# Substitutions in a minibinder against flavodoxin

The target was a flavodoxin from an unclassified Actinobaculum, and the binder was a helical protein of 85 residues.

Target sequence: MTIQNSSAKTAVVFFSGKGHTREIAQRLAGEFGVEAEEIEPAEHYSDADLNYTVDDCRANRESFDPQARPALAADIPNVSGYDIVFLGYPIWWGDAAAPLRTFVESVNWAGKTVVPFCTSGGSSITRSVSTLSSLAGAGEWHRGIWIRAHASGEAIAAELKRAGL

Starting binder sequence: SEFARIARAQRRFIEEVLRAAPSPGARRKAREFLAEHDRIVREGRDDAEKRLWRLVLRFVRELGVTDPALMARFRELMERYGFSA

Backbone model:
Amino acid sequence: MTIQNSSAKTAVVFFSGKGHTREIAQRLAGEFGVEAEEIEPAEHYSDADLNYTVDDCRANRESFDPQARPALAADIPNVSGYDIVFLGYPIWWGDAAAPLRTFVESVNWAGKTVVPFCTSGGSSITRSVSTLSSLAGAGEWHRGIWIRAHASGEAIAAELKRAGL
Amino acid sequence: SEFARIARAQRRFIEEVLRAAPSPGARRKAREFLAEHDRIVREGRDDAEKRLWRLVLRFVRELGVTDPALMARFRELMERYGFSA
């Protein structure tokens, strides 16, 4: 079943470290005629914070501490009026980027369909969907979509169709 | 499984560094990391994937891997399976 019910409201929400997820989220949102809405951390991730080759960089510390909840900016996306939420993020060490933990715990997911999507070179979305759906505690979570970096709108539409969306 | 694919890719990288090691001491250290990698895989704990990533990060640091070809292989491994920004 495609997401072609004109009465169902769709949001596209994402976190991006260096912009790769933002690019994909914007194209995905274009398929639905909406604007992608960014989850902003309260403290921006610097290049040093994202330098995964440094053992204790911020992204690594947060990723390897399952209790880490990076603070978010005050004006995070409000999804309360939406039926379907595409939730996009990069993969950090096999799981969702840490800001997604904070965001997912801040939302009431009851009654919503959640479609996670990730951008990676080849990492599976499966563990991150399990992690985020567990933290959410509610909502109907799809198995998620892996989208290659720089995917065209046509490629994204094909992935949506393969996912039954 | 994806875990098995990731573990094999990590193991191959460690073996490449081992084969390129400039001294017997560096080779011995690389073999110790390889053994630890295999131990983590055999144990099969729920956190095995993150433990293996921490191991690979420590491996690159402790061996002082600076050879451009090996570092390119490390970045390729990370971009494909480990970390996307």

The site comprised the target's G17–H20 stretch, a region containing Y52, D55 and F64, the P90–G94 segment and the T119–S124 segment. The binder met it mainly with helices 3 and 4 and its C-terminal tail.

Nothing was assayed: all structures and effects on binding were computed. Each mutant was built on and compared with the best design so far, called the reference, initially the starting binder.

## D46→N/F83→L

Mutant D46→N/F83→L was predicted to be strongly affinity-lowering. In the binder's tail, F83 had nestled among target Y52, A59, W92 and W93, whereas leucine reached only Y52. Neither residue at loop position 46 made steady contact, so poorer filling of this aromatic pocket was the likelier cause.

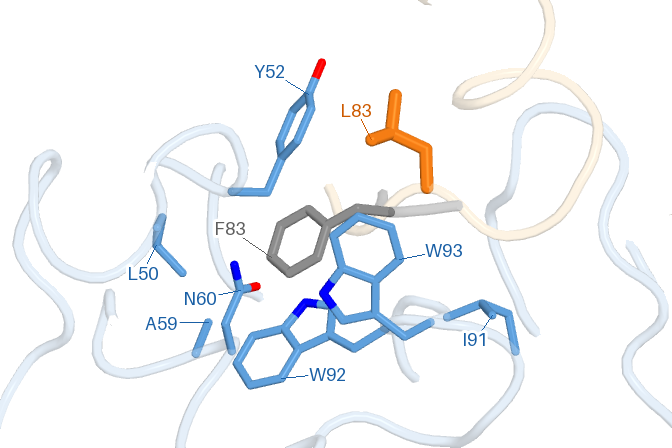
F83→L near target Y52, W92 and W93, with the old side chain gray, the new one orange and target residues blue. Only one of the repeated predictions is pictured each time, with dashes for its possible hydrogen bonds; the text counts only contacts that most of the models share.

## D46→T/R61→Q/F74→L/F83→N

For D46→T/R61→Q/F74→L/F83→N, predicted binding worsened. Glutamine gave up R61's salt bridge with target D55, leucine lost F74's contact with target T53, and the small, polar N83 retained only target Y52. Position 46 stayed clear of the interface. Any of these losses could have contributed.

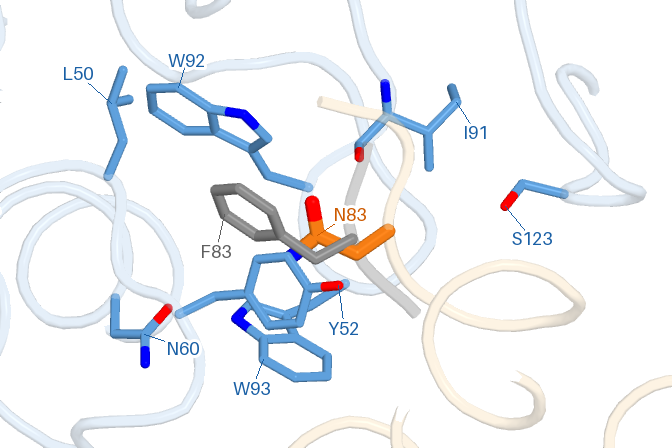
F83→N beside target Y52, W92 and W93.

## R54→M/S84→F

Carrying R54→M/S84→F, the binder was expected to bind about as well as the reference, which was retained. Methionine in helix 3 preserved the contact with target F64. In the tail, phenylalanine traded serine's side-chain hydrogen bonds to the backbone of target I91 and T119 for packing that extended to H20 and A149. Gains and losses may have cancelled.

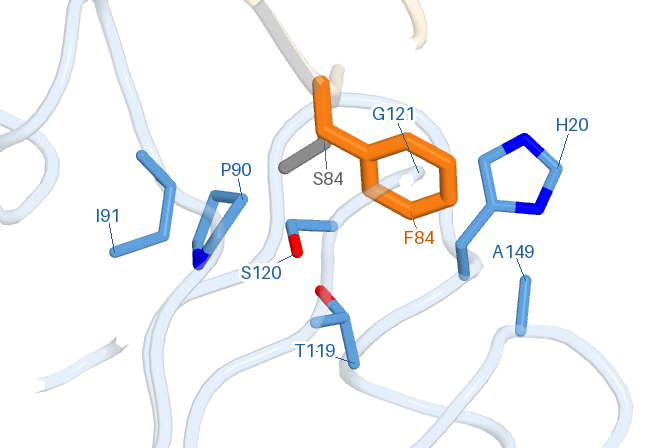
S84→F among target H20, T119, S120 and A149.

## R54→H/R61→K/R75→E/R80→A

Following R54→H/R61→K/R75→E/R80→A, the binder was predicted to hold the target less tightly. H54 left target F64, and K61 exchanged the D55 salt bridge for a hydrogen bond to the target's T53 backbone. In helix 4, E75 made no steady contact and A80 lost the backbone hydrogen bonds to target G122 and S123. No single substitution could be blamed.

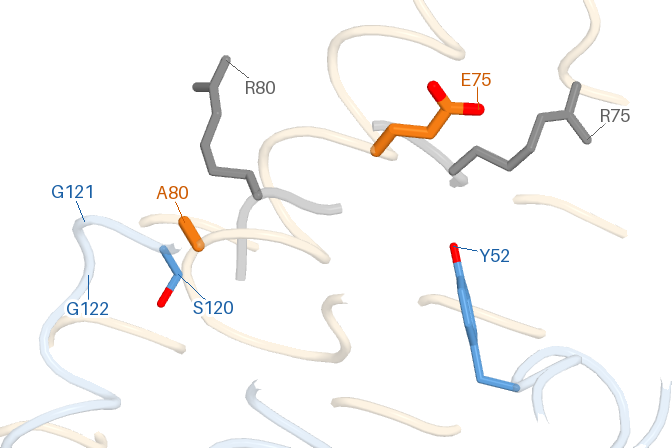
R80→A and R75→E near target Y52, S120, G121 and G122.

## W53→I/G82→H

With W53→I/G82→H installed, the modelled binder proved inferior. Isoleucine still touched target F64 and W93, while histidine kept glycine's backbone bond to target W93 and added one to G94. Elsewhere, binder E2 and K50 lost hydrogen bonds. Isoleucine may have covered the aromatic surface less fully than tryptophan, or histidine may have crowded the end of helix 4.

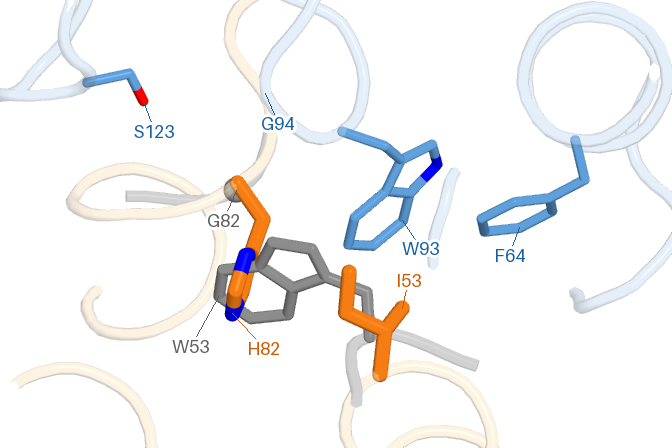
G82→H and W53→I beside target F64, W93 and G94.

## M78→E/A85→Y

For M78→E/A85→Y, the computed verdict was improved binding, and this mutant became the reference. Glutamate lay against target Y52 and W93, as methionine had. The terminal tyrosine kept alanine's contact with target K18 and also reached H20 and Y52. Its larger surface plausibly helped, although it was not tested alone. Binder D46 also gained a backbone hydrogen bond to target R127.

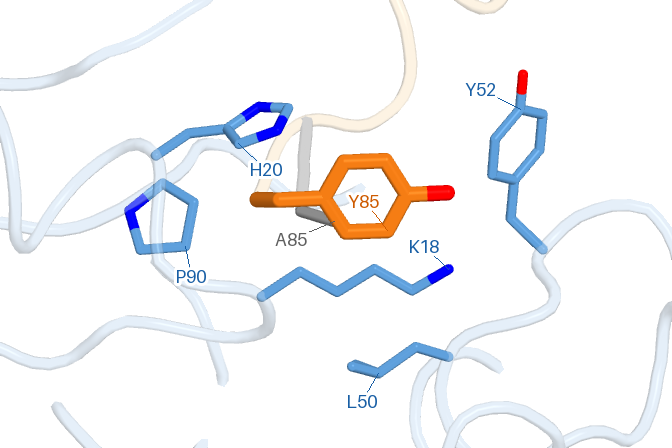
A85→Y beside target K18, H20 and Y52.

## K50→F

Mutant K50→F was classed by prediction as strongly affinity-lowering. Both side chains rested against target F64 from helix 3, but phenylalanine could not make lysine's hydrogen bond to the target's S63 backbone. Although lysine had sat near the like-charged target R101, the result suggested that a flexible, basic side chain suited this position better than a ring.

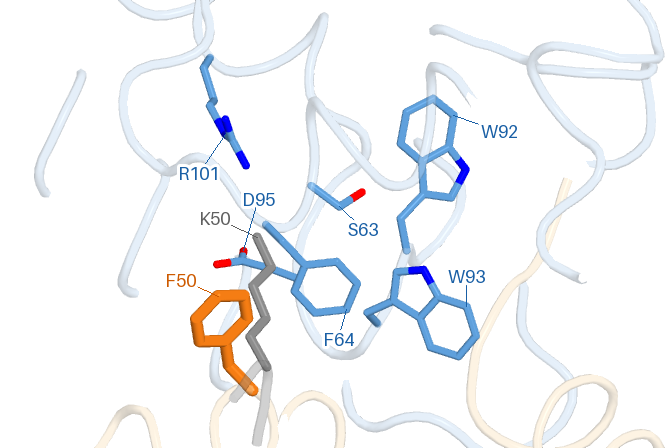
K50→F near target S63, F64, D95 and R101.

## D46→Y/K50→L/R80→E/Y85→R

For D46→Y/K50→L/R80→E/Y85→R, predicted binding worsened greatly. Y46 added packing against target R127, but L50 lost the bond to target S63, E80 lost its backbone bond to target S123, and R85 touched only the like-charged target K18. Removing the charge at position 50 may again have been costly.

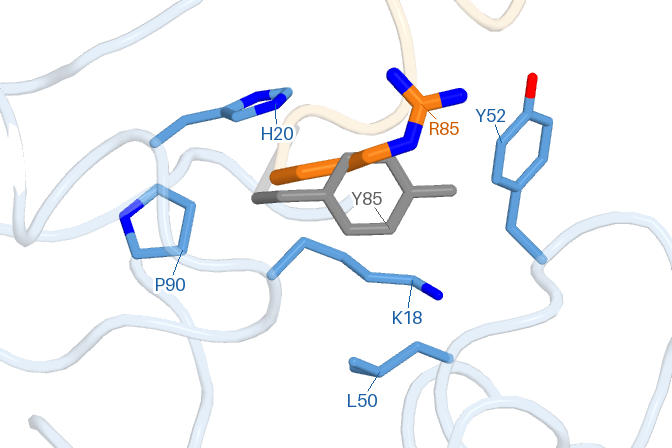
Y85→R near target K18, H20 and Y52.

## R80→E

Carrying only R80→E, the binder was expected to be far weaker than the reference. The backbone bonds to target G122 and S123 survived, although binder R75 and Y81 lost contact with target T53 and G122, respectively. Direct contacts did not explain so large an effect. Charge reversal may have disturbed helix 4 or the wider electrostatic match.

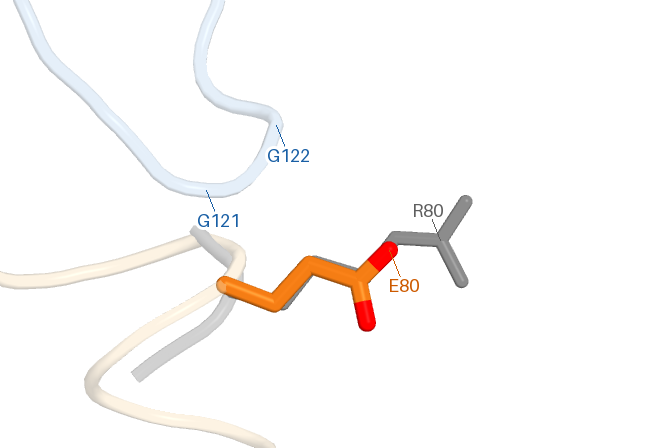
R80→E beside target G121 and G122.

## K50→Y/F83→D

Following K50→Y/F83→D, predicted binding fell sharply, and the binder could not be placed reliably on the target. No new contacts could therefore be assigned. Losing the basic residue at position 50 and offering a carboxylate to F83's aromatic pocket were both plausible liabilities.

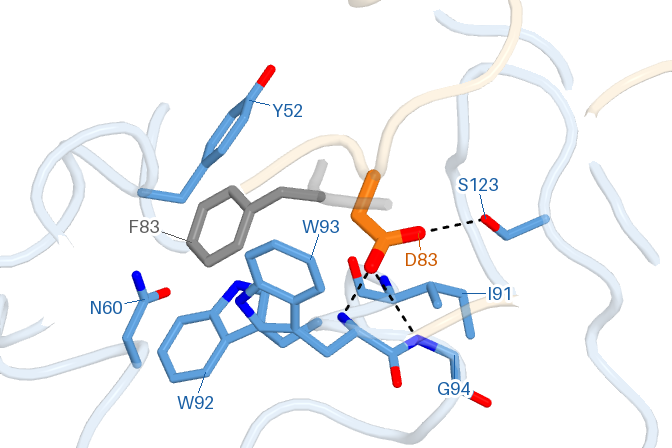
F83→D with target Y52, W92 and W93.

## S84→Y

With S84→Y installed, the modelled binder proved superior and became the reference. Tyrosine gave up serine's side-chain hydrogen bonds but kept the backbone bonds to target I91 and W92, and its ring lay against H20, P90, T119 and S120. It probably filled space that serine had left empty. The earlier phenylalanine had brought no net gain, but it lacked the P90 contact and came with R54→M.

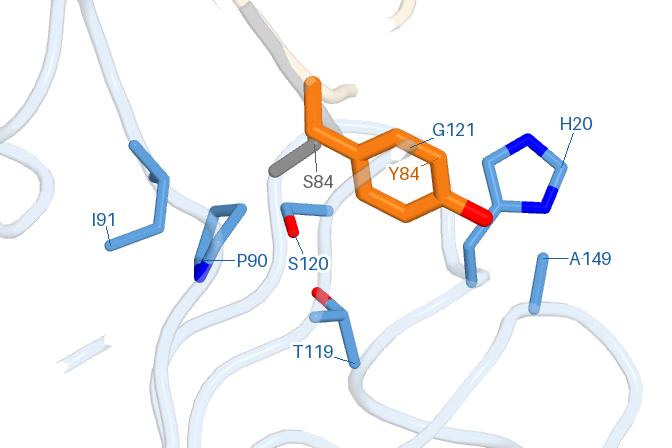
S84→Y among target H20, P90, T119 and S120.

## L57→I/R75→L

For L57→I/R75→L, the computed verdict was greatly weakened binding. Isoleucine in helix 3 kept target F64 and W93 and added D55, while L75 only grazed target T53, which arginine had lain against. Binder R80 lost its bond to target S123. These modest changes did not fully explain the result, though β-branched isoleucine is less favorable in helices than leucine.

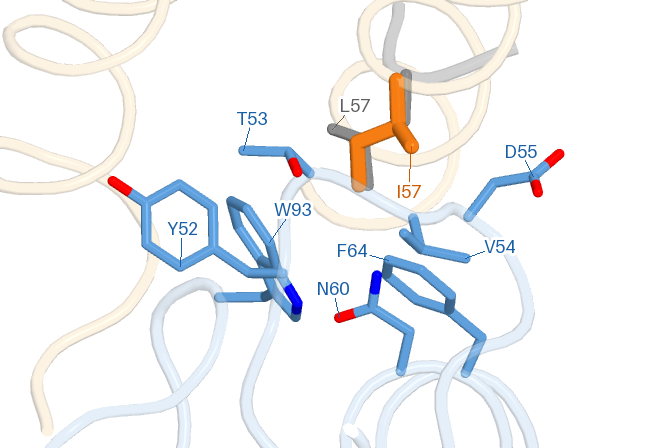
L57→I near target D55, F64 and W93.

## L57→K/G82→W/F83→L/Y85→G

Mutant L57→K/G82→W/F83→L/Y85→G was predicted to be strongly affinity-lowering, and its position on the target was uncertain. The substitutions put charge where leucine had met target F64 and W93, added bulk at position 82, shrank residue 83 and removed the terminal ring. Their effects could not be separated.

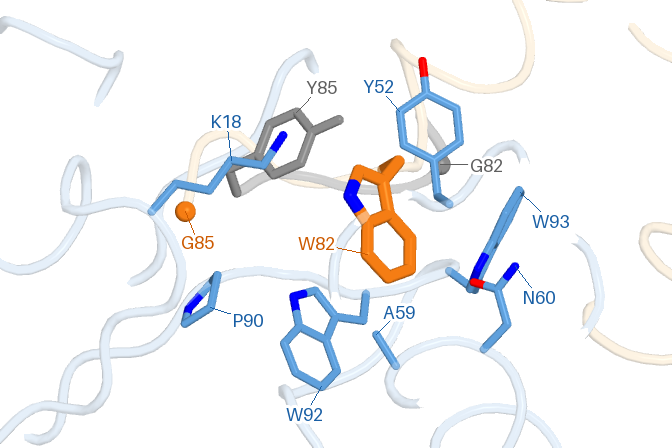
Y85→G and G82→W with target K18, Y52, W92 and W93.

## D46→N/R61→Y

For D46→N/R61→Y, predicted binding worsened greatly. N46 only brushed target R127, losing the backbone hydrogen bond, and Y61 made no steady contact where arginine had paired with target D55. Every mutant that replaced R61 lost this salt bridge and fared worse, suggesting that it mattered, although each carried other substitutions.

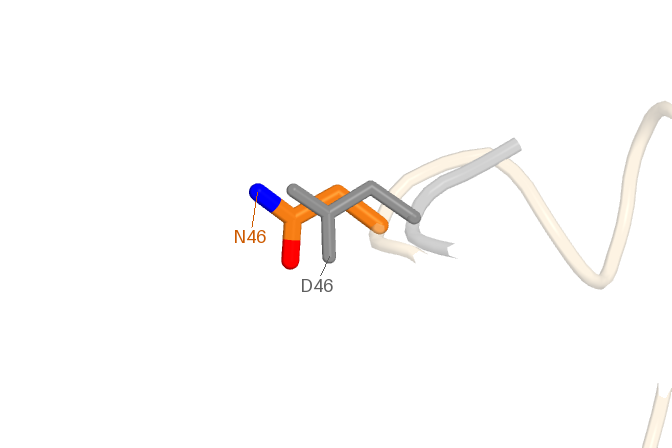
D46→N, with no target residue close enough to be drawn.

## L57→V/R75→P/F83→M/Y84→F

Carrying L57→V/R75→P/F83→M/Y84→F, the binder was expected to be far weaker, and no dependable binding arrangement emerged. Proline may have disrupted helix 4, while valine and methionine offered less surface to the target's aromatic residues. The value of the Y84 hydroxyl could not be judged.

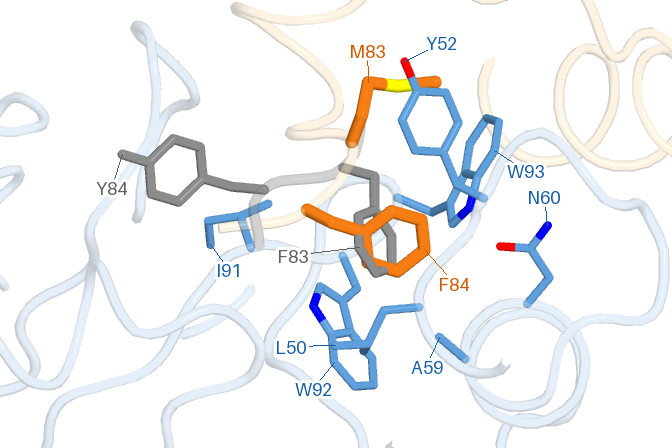
Y84→F and F83→M with target Y52, W92 and W93.

## K50→R/E78→V/E79→H/Y81→L

Following K50→R/E78→V/E79→H/Y81→L, the binder was predicted to hold the target more tightly, and it became the reference. R50 kept its charge and its contact with target F64, but lost the S63 hydrogen bond and a salt bridge that lysine had by then formed with target D95. In helix 4, V78 offered a nonpolar surface to target Y52 and W93, H79 settled against target G121, and L81 kept the backbone bond to target S123. Removing the glutamates may have helped, but no substitution was isolated.

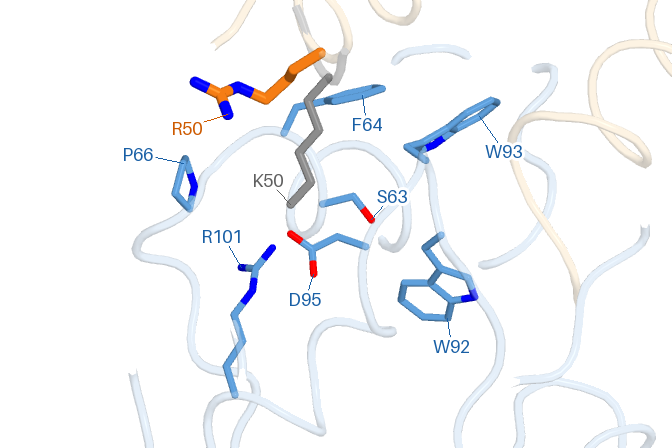
K50→R near target S63, F64, D95 and R101.

## R50→K/Y85→P

With R50→K/Y85→P installed, the modelled binder proved about equivalent, and the reference was retained. Lysine restored the interactions with target S63 and D95. Proline kept contact with target K18 but lost L50, Y52 and the backbone bonds to G17 and K18. Either the changes offset each other or neither mattered much.

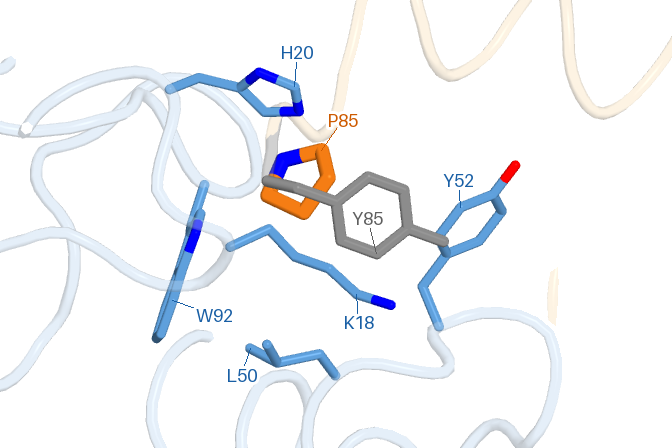
Y85→P beside target K18, L50 and Y52.

## The resulting design

The best design carried K50→R/M78→V/E79→H/Y81→L/S84→Y/A85→Y relative to the start. It was predicted to bind far better than the starting binder, with a confidently modelled interface.

Final binder sequence: SEFARIARAQRRFIEEVLRAAPSPGARRKAREFLAEHDRIVREGRDDAERRLWRLVLRFVRELGVTDPALMARFRELVHRLGFYY

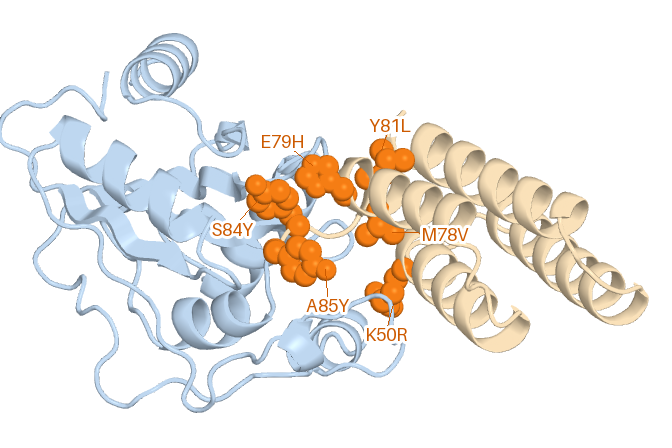
The final complex, with the target pale blue, the binder pale orange and side chains differing from the start as orange spheres.

## What the target wanted from a binder

The predictions favored an aromatic tail held by backbone hydrogen bonds. Binder F83 filled the pocket of target Y52, A59, W92 and W93, and Y84, the only improvement tested alone, lay against target H20 and P90. Tyrosine at position 85 added surface but appeared replaceable.

In helix 3, the predictions favored lysine or arginine at position 50, hydrophobic W53 and L57 against target F64 and W93, and R61 opposite target D55. In helix 4, they favored keeping R80 and the small G82, while position 78 accepted varied side chains.

The clearest substitutions to avoid were phenylalanine at position 50 and glutamate at position 80, each predicted to be very damaging alone. Smaller or polar residues at position 83, and replacements of L57, R61 or R75, were also disfavored, though only in combination with other substitutions.